# Shaping a minibinder against an inhibitor I9 domain

The target was an inhibitor I9 domain-containing protein from Agaricomycetes: MPNKYIVVFKDDVTQEQIDEYARNVDQNGGQVTNRYTDVLKGFAAQITDTQLQTFQSLQGEGIIDYVGVFWASAFGDLHR

The starting design was a 73-residue minibinder: QNLENRIEMSPEEFAEFVRNIDAISPYASERTLLLRIKIAIVIAEDSILSPAQQREVRDARERAVRRWLAVNQ

Computed backbone of the complex, before any changes:
Amino acid sequence: MPNKYIVVFKDDVTQEQIDEYARNVDQNGGQVTNRYTDVLKGFAAQITDTQLQTFQSLQGEGIIDYVGVFWASAFGDLHR
Amino acid sequence: QNLENRIEMSPEEFAEFVRNIDAISPYASERTLLLRIKIAIVIAEDSILSPAQQREVRDARERAVRRWLAVNQ
Repeated sequence: MPNKYIVVFKDDVTQEQIDEYARNVDQNGGQVTNRYTDVLKGFAAQITDTQLQTFQSLQGEGIIDYVGVFWASAFGDLHR
Repeated sequence: QNLENRIEMSPEEFAEFVRNIDAISPYASERTLLLRIKIAIVIAEDSILSPAQQREVRDARERAVRRWLAVNQ
């Protein structure tokens, strides 16, 4: 079963672009469960490992501010 | 609040969620702090939390902001 992640887009990304990514998740074996437009721009979704790799490649200079497991962050445990 | 698509966290998962908020570095940029706080807000809003758990999450967010302010003022 795909793991659940939160995907957060940069402020300058349009809602139309975000909606396209959400549709691609739904069409390619994932499932978008929640969408965010107020506090932040993005969605929560169950995604495949391949989809995760795609989103991770869009961090940094790409269009994504954050992608990570919904309730847990490996960074918290690894930053001793 | 709508229970559809709401997240149920085990006690262990909830504790990890709170620890991740408490782990936000006070040396992070303001932008990074605000991003992590917003993530915590949306996770809490999408979760089935008791009133006590809601207070714990709010308190953890406030601690993170206070720690940041102590370093960055």

Every binding effect here should be read as a prediction, since structures and outcomes alike were computed rather than measured.

The site centred on a hydrophobic patch formed by target Ile6, Val8, Val39, Leu40, Tyr66 and Phe70. The binder's second helix lay across it, presenting Ile39, Val42 and Ile43. Toward one end, binder Arg31 formed a salt bridge with target Asp65; toward the other, binder Asp46 hydrogen-bonded to target Asn34 and Tyr36. The first helix met the target loop around Trp71, and the binder's N-terminal loop reached target Lys4 and Thr33.

Each candidate carried mutations in the template, meaning the best binder up to that point.

## Candidate 1

We begin with Glu16 to Ala and Arg36 to Tyr, which gave a better predicted binder. In the second helix, Arg36 had only grazed target Tyr66, whereas the tyrosine settled against target Tyr66, Phe70 and Leu78. Position 16, in the first helix, stayed at the fringe of target Trp71 and Ala72. An aromatic ring joining a hydrophobic cluster seems the likelier explanation, though neither mutation was tested alone. Both entered the template.

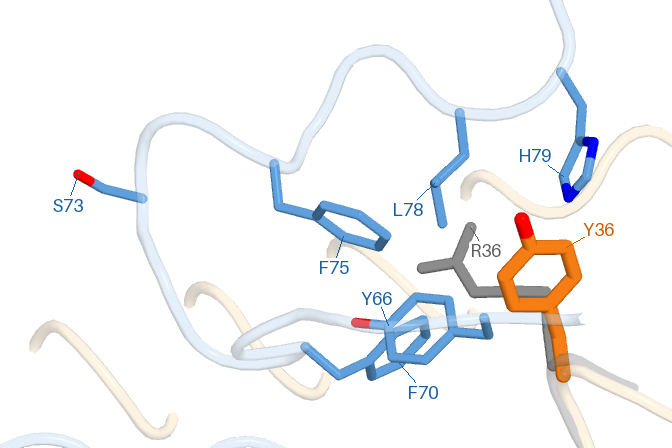
Arg36 to Tyr near target Tyr66, Phe70 and Leu78, with the old side chain gray, the new one orange and target residues blue. In every panel, a dashed line is a polar contact in that particular model; the text counts only contacts that most of the models share.

## Candidate 2

Arg6 to Tyr, Arg31 to Asn and Ile41 to Phe were predicted to impair binding severely. The candidate could not be placed reliably, so only the old contacts can guide us. Arg6 had brushed target Lys4, Arg31 had paired with target Asp65, and Ile41 had rested on target Val39. A neutral asparagine cannot make that salt bridge, and phenylalanine may have crowded the valine.

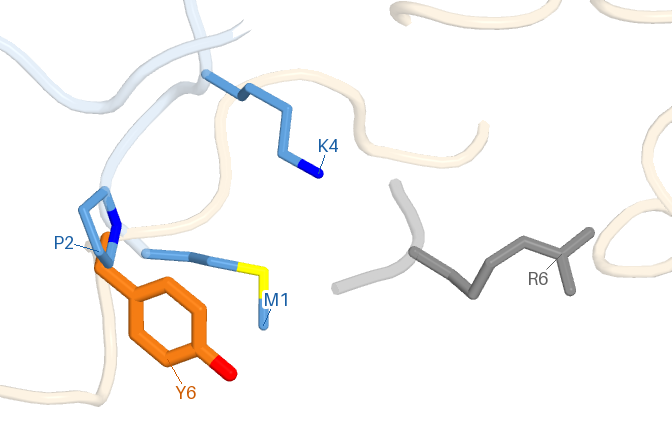
Arg6 to Tyr, laid onto the template's pose, near target Met1, Pro2 and Lys4.

## Candidate 3

For Arg6 to Met with Ala23 to Val, the predicted effect was strongly negative. Arg6 had made glancing contact with target Lys4, and Ala23 with target Leu78 and His79; neither replacement engaged the target. The binder shifted, and its Ile7, Tyr36 and Asp46 lost packing against target Lys4, Leu78 and Asn34, respectively. The slight original contacts do not explain so large a disturbance.

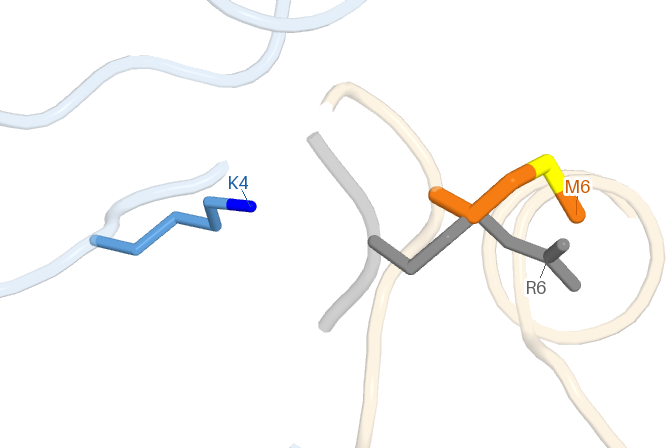
Arg6 to Met beside target Lys4.

## Candidate 4

Ala23 to Ser, Val42 to Ala and Ile43 to Leu made a far poorer predicted binder, with no dependable placement. Ala23 was peripheral, but Val42 had nestled among target Tyr36, Val39 and Leu40, and Ile43 among target Ile6, Phe70 and Trp71. Alanine fills less space and leucine branches differently, so the central hydrophobic fit may have suffered.

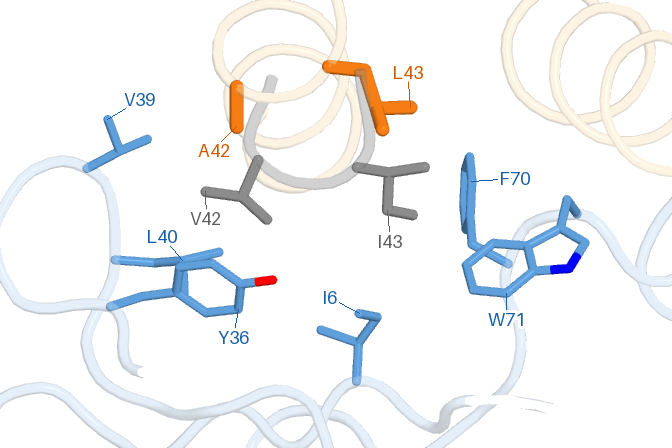
Val42 to Ala and Ile43 to Leu, laid onto the template's pose, among target Ile6, Tyr36, Val39, Leu40 and Phe70.

## Candidate 5

Next came Asn20 to Leu and Leu35 to Met, predicted to diminish binding sharply. From the first helix, Asn20 had hydrogen-bonded to the backbone of target Phe70. Leucine still touched that residue, but its side chain cannot form the bond, and contact with target Phe75 disappeared. Met35 stayed against target Asp65 while trading target Val8 for Tyr66, and the binder's loop loosened from target Lys4 and Trp71. The missing hydrogen bond plausibly contributed.

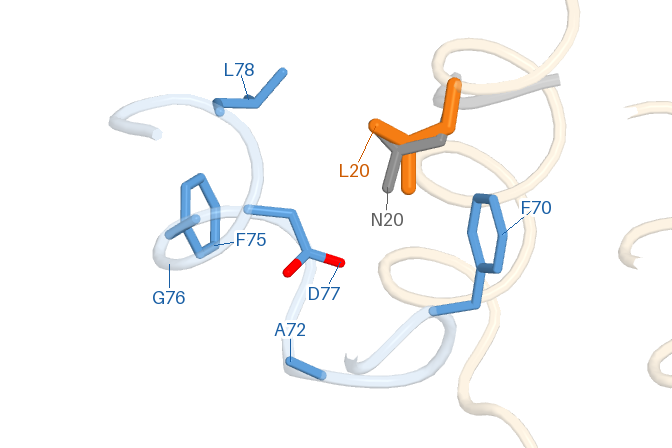
Asn20 to Leu near target Phe70, Ala72 and Phe75.

## Candidate 6

Phe17 to Leu with Asn20 to His produced a poorer predicted binder. Phe17, in the first helix, had lain against target Phe70 and Trp71, while leucine merely skimmed the former. Histidine lost the backbone hydrogen bond to target Phe70. The binder moved, drawing its Ile7 and Met9 off target Trp71. Together, the replacements seem to have fitted this aromatic loop less closely.

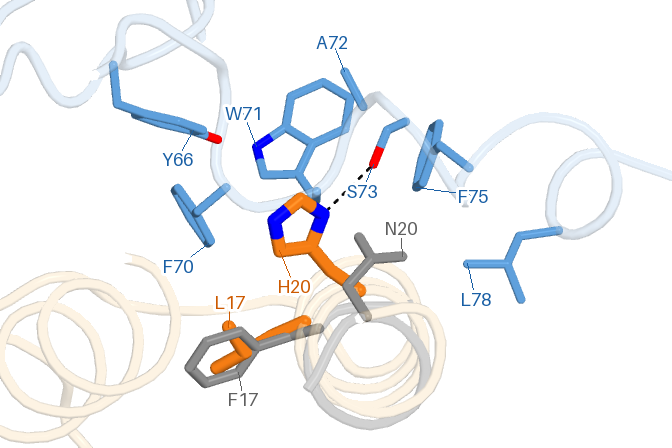
Asn20 to His and Phe17 to Leu near target Phe70, Trp71 and Ser73.

## Candidate 7

Arg19 to Ile and Ile43 to Ser were predicted to be highly damaging. Position 19 had no lasting target contact in either form. Ile43, however, had spanned target Ile6, Phe70 and Trp71, and serine retained only Phe70. As the binder shifted, its Phe17 also left target Phe70. A small polar side chain was probably a poor filler for this hydrophobic space.

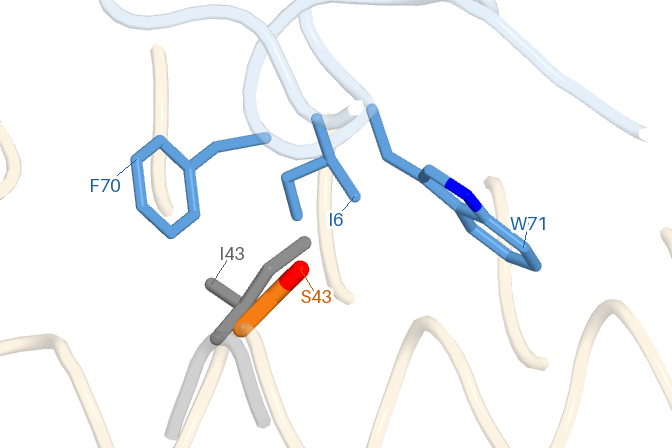
Ile43 to Ser among target Ile6, Phe70 and Trp71.

## Candidate 8

Glu45 to Arg, Arg58 to Glu and Val71 to Ala were predicted to boost binding. Glu45, in the second helix, had found no steady partner, but arginine formed a salt bridge with target Asp38. Binder positions 58 and 71, in the third helix, remained out of contact, and binder Ile7 slipped off target Lys4. Charge complementarity is the natural reading, although the arginine was not tested separately. All three mutations joined the template.

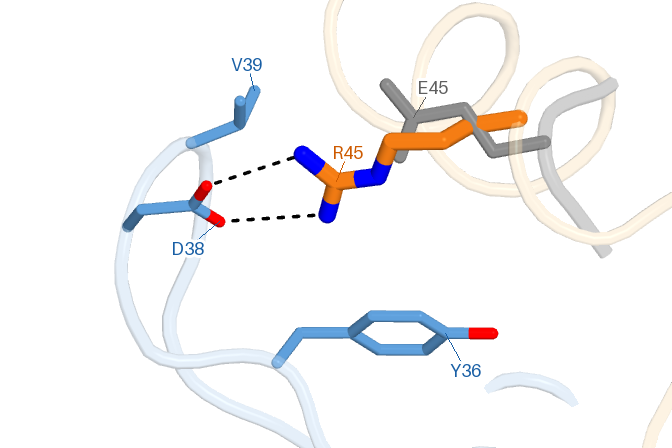
Glu45 to Arg near target Tyr36, Asp38 and Val39.

## Candidate 9

With Arg19 to Lys and Ile39 to Leu, the candidate was a much poorer predicted binder. Position 19 gave up only a faint contact with target Ser73. Ile39 had sat against target Val8, Tyr66 and Phe70; leucine instead met target Ile6, Leu40 and Tyr66. The binder moved, breaking the bond from its Asn5 to target Thr33 and its loop's contacts with target Trp71. This suggests that shape mattered at position 39, beyond hydrophobicity alone.

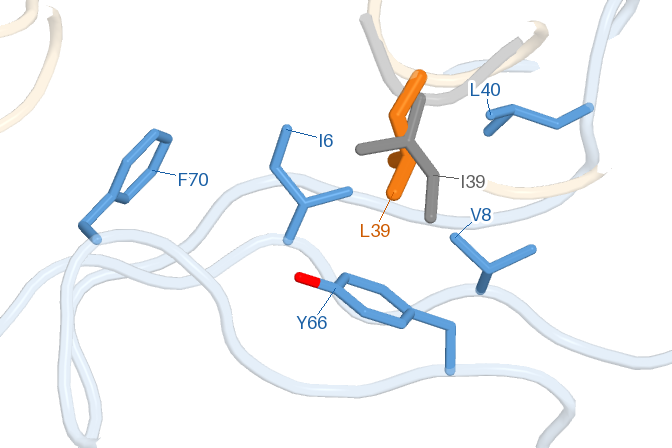
Ile39 to Leu among target Ile6, Val8, Leu40, Tyr66 and Phe70.

## Candidate 10

Combining Asn5 to Leu, Leu35 to Gln and Ile39 to Ser was predicted to impair binding greatly, and no trustworthy complex emerged. Asn5 had hydrogen-bonded to the backbone of target Thr33, which a leucine side chain cannot do. Leu35 and Ile39 had both covered target Val8, so making them polar probably weakened the helix's hydrophobic face as well.

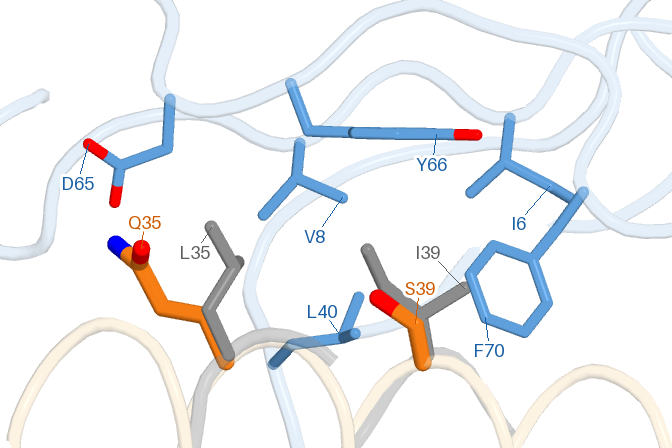
Ile39 to Ser and Leu35 to Gln, laid onto the template's pose, near target Val8, Asp65, Tyr66 and Phe70.

## Candidate 11

The predicted effect of Phe17 to Leu, Ile21 to Pro and Ile39 to Gln was heavily negative. All three original residues had converged on target Phe70. The new arrangement was too uncertain to read, but proline may have distorted the first helix, and glutamine would have brought an amide into largely nonpolar surroundings.

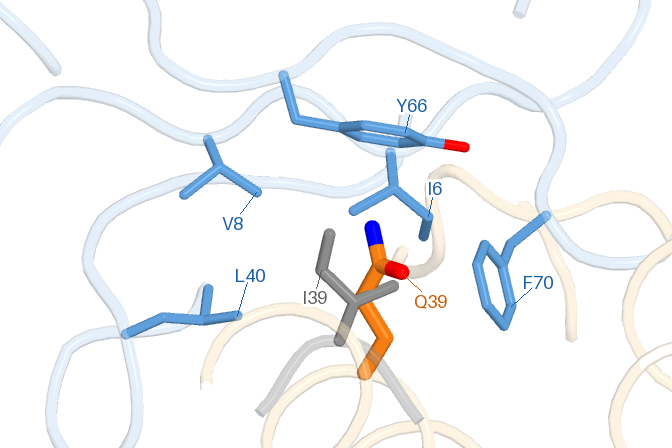
Ile39 to Gln, laid onto the template's pose, near target Val8, Tyr66 and Phe70.

## Candidate 12

Phe17 to Leu, Arg45 to Leu and Asp46 to Gln were predicted to diminish binding substantially. Leu17 kept target Phe70 but lost Trp71, and Leu45 gave up the salt bridge to target Asp38. Gln46 preserved the hydrogen bonds to target Asn34 and Tyr36, though it no longer packed against the former. Retaining those bonds apparently could not offset the other losses.

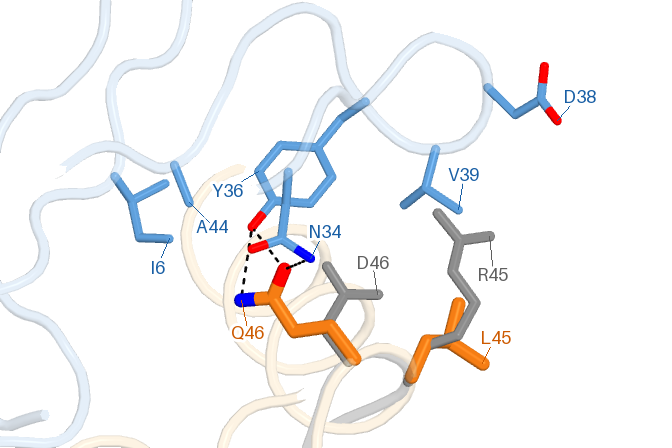
Asp46 to Gln and Arg45 to Leu near target Asn34, Tyr36 and Asp38.

## Candidate 13

Arg6 to Phe, Ile21 to Ala and Arg45 to Pro yielded a far poorer predicted binder, whose position on the target was unresolved. Arg6 had been marginal, beside target Lys4, while Ile21 had leaned on target Phe70 and Arg45 had paired with target Asp38. Alanine offers less packing surface, and proline removes the charge while possibly disrupting the second helix.

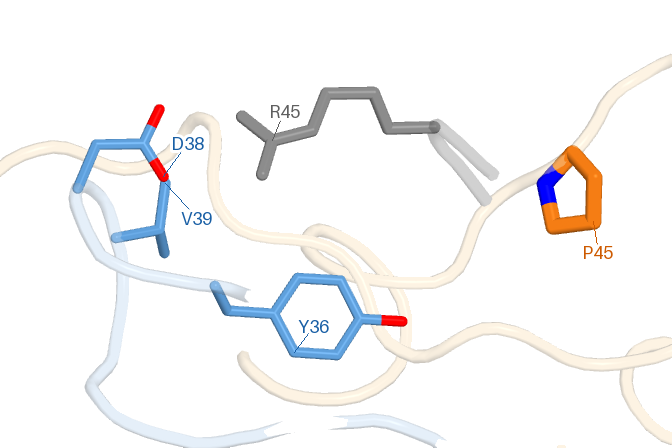
Arg45 to Pro, laid onto the template's pose, near target Tyr36, Asp38 and Val39.

## Candidate 14

Ala16 to Glu, Leu33 to Phe and Arg45 to Glu were predicted to be very damaging. Both glutamates restored starting residues. Glu16 stayed at the edge of the target's Trp71 loop, and binder position 33 remained off the interface. Glu45 lost the salt bridge and may have repelled target Asp38. Meanwhile, binder Phe17 left target Phe70 and Trp71, so both helices may have shared the cost.

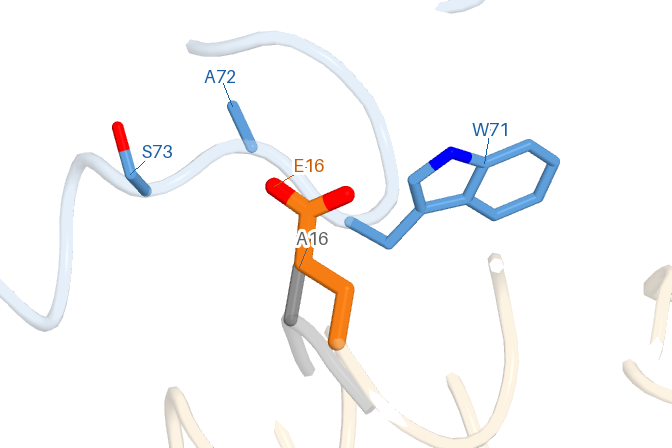
Ala16 to Glu beside target Trp71, Ala72 and Ser73.

## Candidate 15

For Asn5 to Phe, Glu13 to Phe and Phe17 to Leu, the predicted effect was sharply negative, with no credible binding arrangement. Asn5 had bonded to the backbone of target Thr33, while Glu13 and Phe17 had both touched target Trp71. The new rings presumably could not make up for losing the asparagine's amide and the ring at position 17.

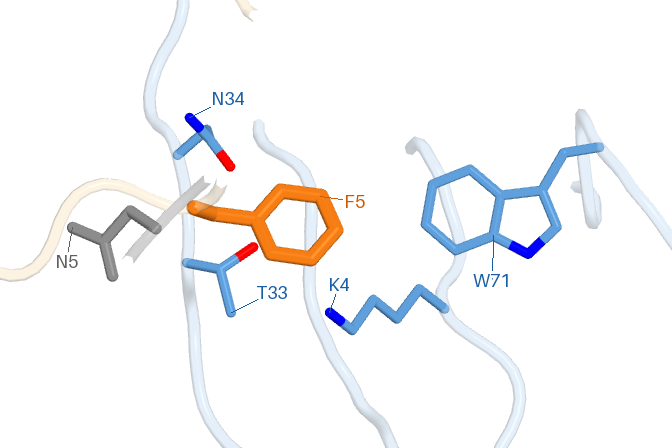
Asn5 to Phe near target Lys4, Thr33, Asn34 and Trp71.

## Candidate 16

Phe17 to Leu, Tyr36 to Lys and Asp46 to Glu were predicted to impair binding markedly. Leu17 gained a backbone hydrogen bond with target Trp71, and Lys36 lay against target Tyr66 and Trp71, but both positions lost target Phe70. Glu46 maintained the bonds to target Asn34 and Tyr36. The binder shifted, releasing its Asn5 from target Thr33 and Asn34. That release and the thinner aromatic packing may have outweighed the new contacts.

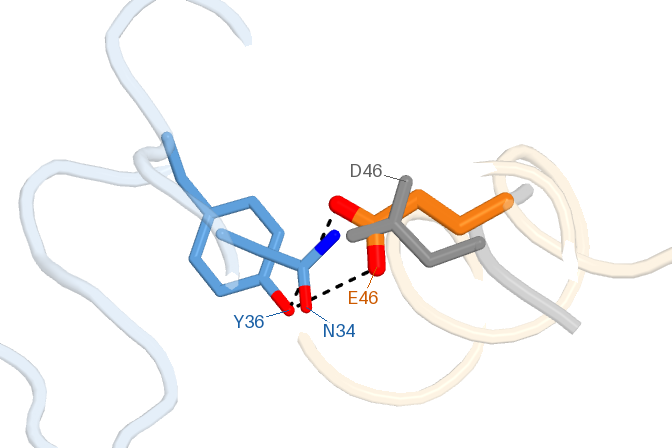
Asp46 to Glu beside target Asn34 and Tyr36.

## Candidate 17

Glu13 to Gln, Tyr36 to Asp and Ile43 to Trp gave a much poorer predicted binder. Tryptophan kept the isoleucine's partners, target Ile6, Phe70 and Trp71. However, Asp36 lost target Tyr66 and Phe70, and binder Gln13 and Phe17 both parted from target Trp71. A short carboxylate probably suited the aromatic cluster badly, and the bulky tryptophan may have displaced its neighbours.

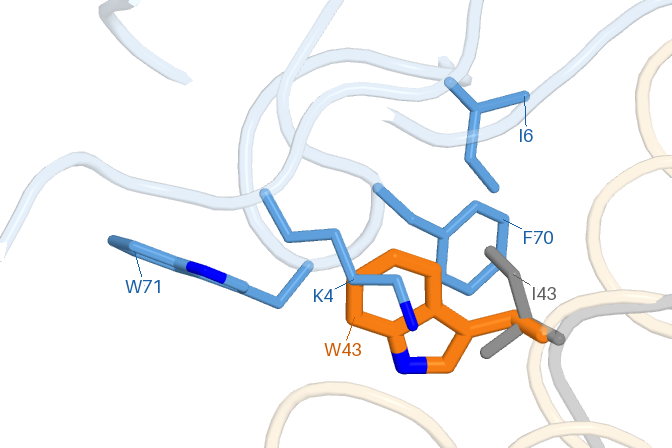
Ile43 to Trp among target Lys4, Ile6, Phe70 and Trp71.

## Candidate 18

Asn5 to Ser, Phe17 to Met and Ile39 to Trp were predicted to be severely damaging. Serine preserved the hydrogen bonds to target Thr33 and Asn34, but methionine only brushed target Trp71. Trp39 exchanged target Val8 and Tyr66 for Ile6 and Phe75, while binder Asn20 and Ile21 lost their hold on target Phe70. The large ring may have forced a less favorable fit.

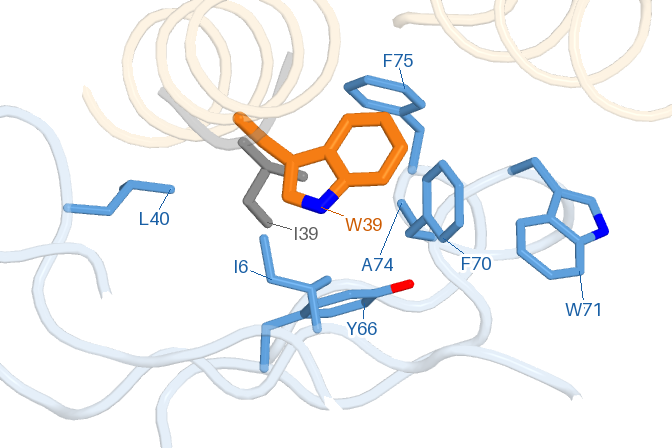
Ile39 to Trp near target Ile6, Tyr66, Phe70 and Phe75.

## The resulting design and what the target favors

Candidate 8 was the best overall, and a far better predicted binder than the start, with a confidently modelled interface. It carried Glu16 to Ala, Arg36 to Tyr, Glu45 to Arg, Arg58 to Glu and Val71 to Ala.

Its sequence was: QNLENRIEMSPEEFAAFVRNIDAISPYASERTLLLYIKIAIVIARDSILSPAQQREVEDARERAVRRWLAANQ

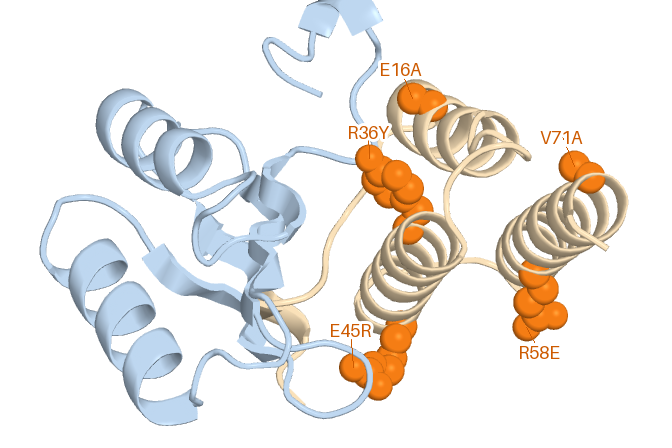
The final complex, with the target pale blue, the binder pale orange and side chains that differ from the start as orange spheres.

So what did this target want? Mutations always came in groups, which makes each position's role an inference. At the centre, the predictions favored the compact, beta-branched binder residues Ile39, Val42 and Ile43, supported by Leu35. Around target Phe70 and Trp71, they favored binder aromatics at 17 and 36, alongside Ile21.

At the rim, the favored design matched polar partners: binder Asn5 and Asn20 bonded to the target backbone, binder Asp46 to target Asn34 and Tyr36, and binder Arg31 and Arg45 to target Asp65 and Asp38, respectively.

The predictions argued against shrinking, enlarging or adding polarity to the central side chains, and even swapping isoleucine for leucine there accompanied large predicted losses. They also disfavored candidates that put proline in the contacting helices, removed the rings at binder positions 17 or 36, or gave up the positive charges facing the target's aspartates.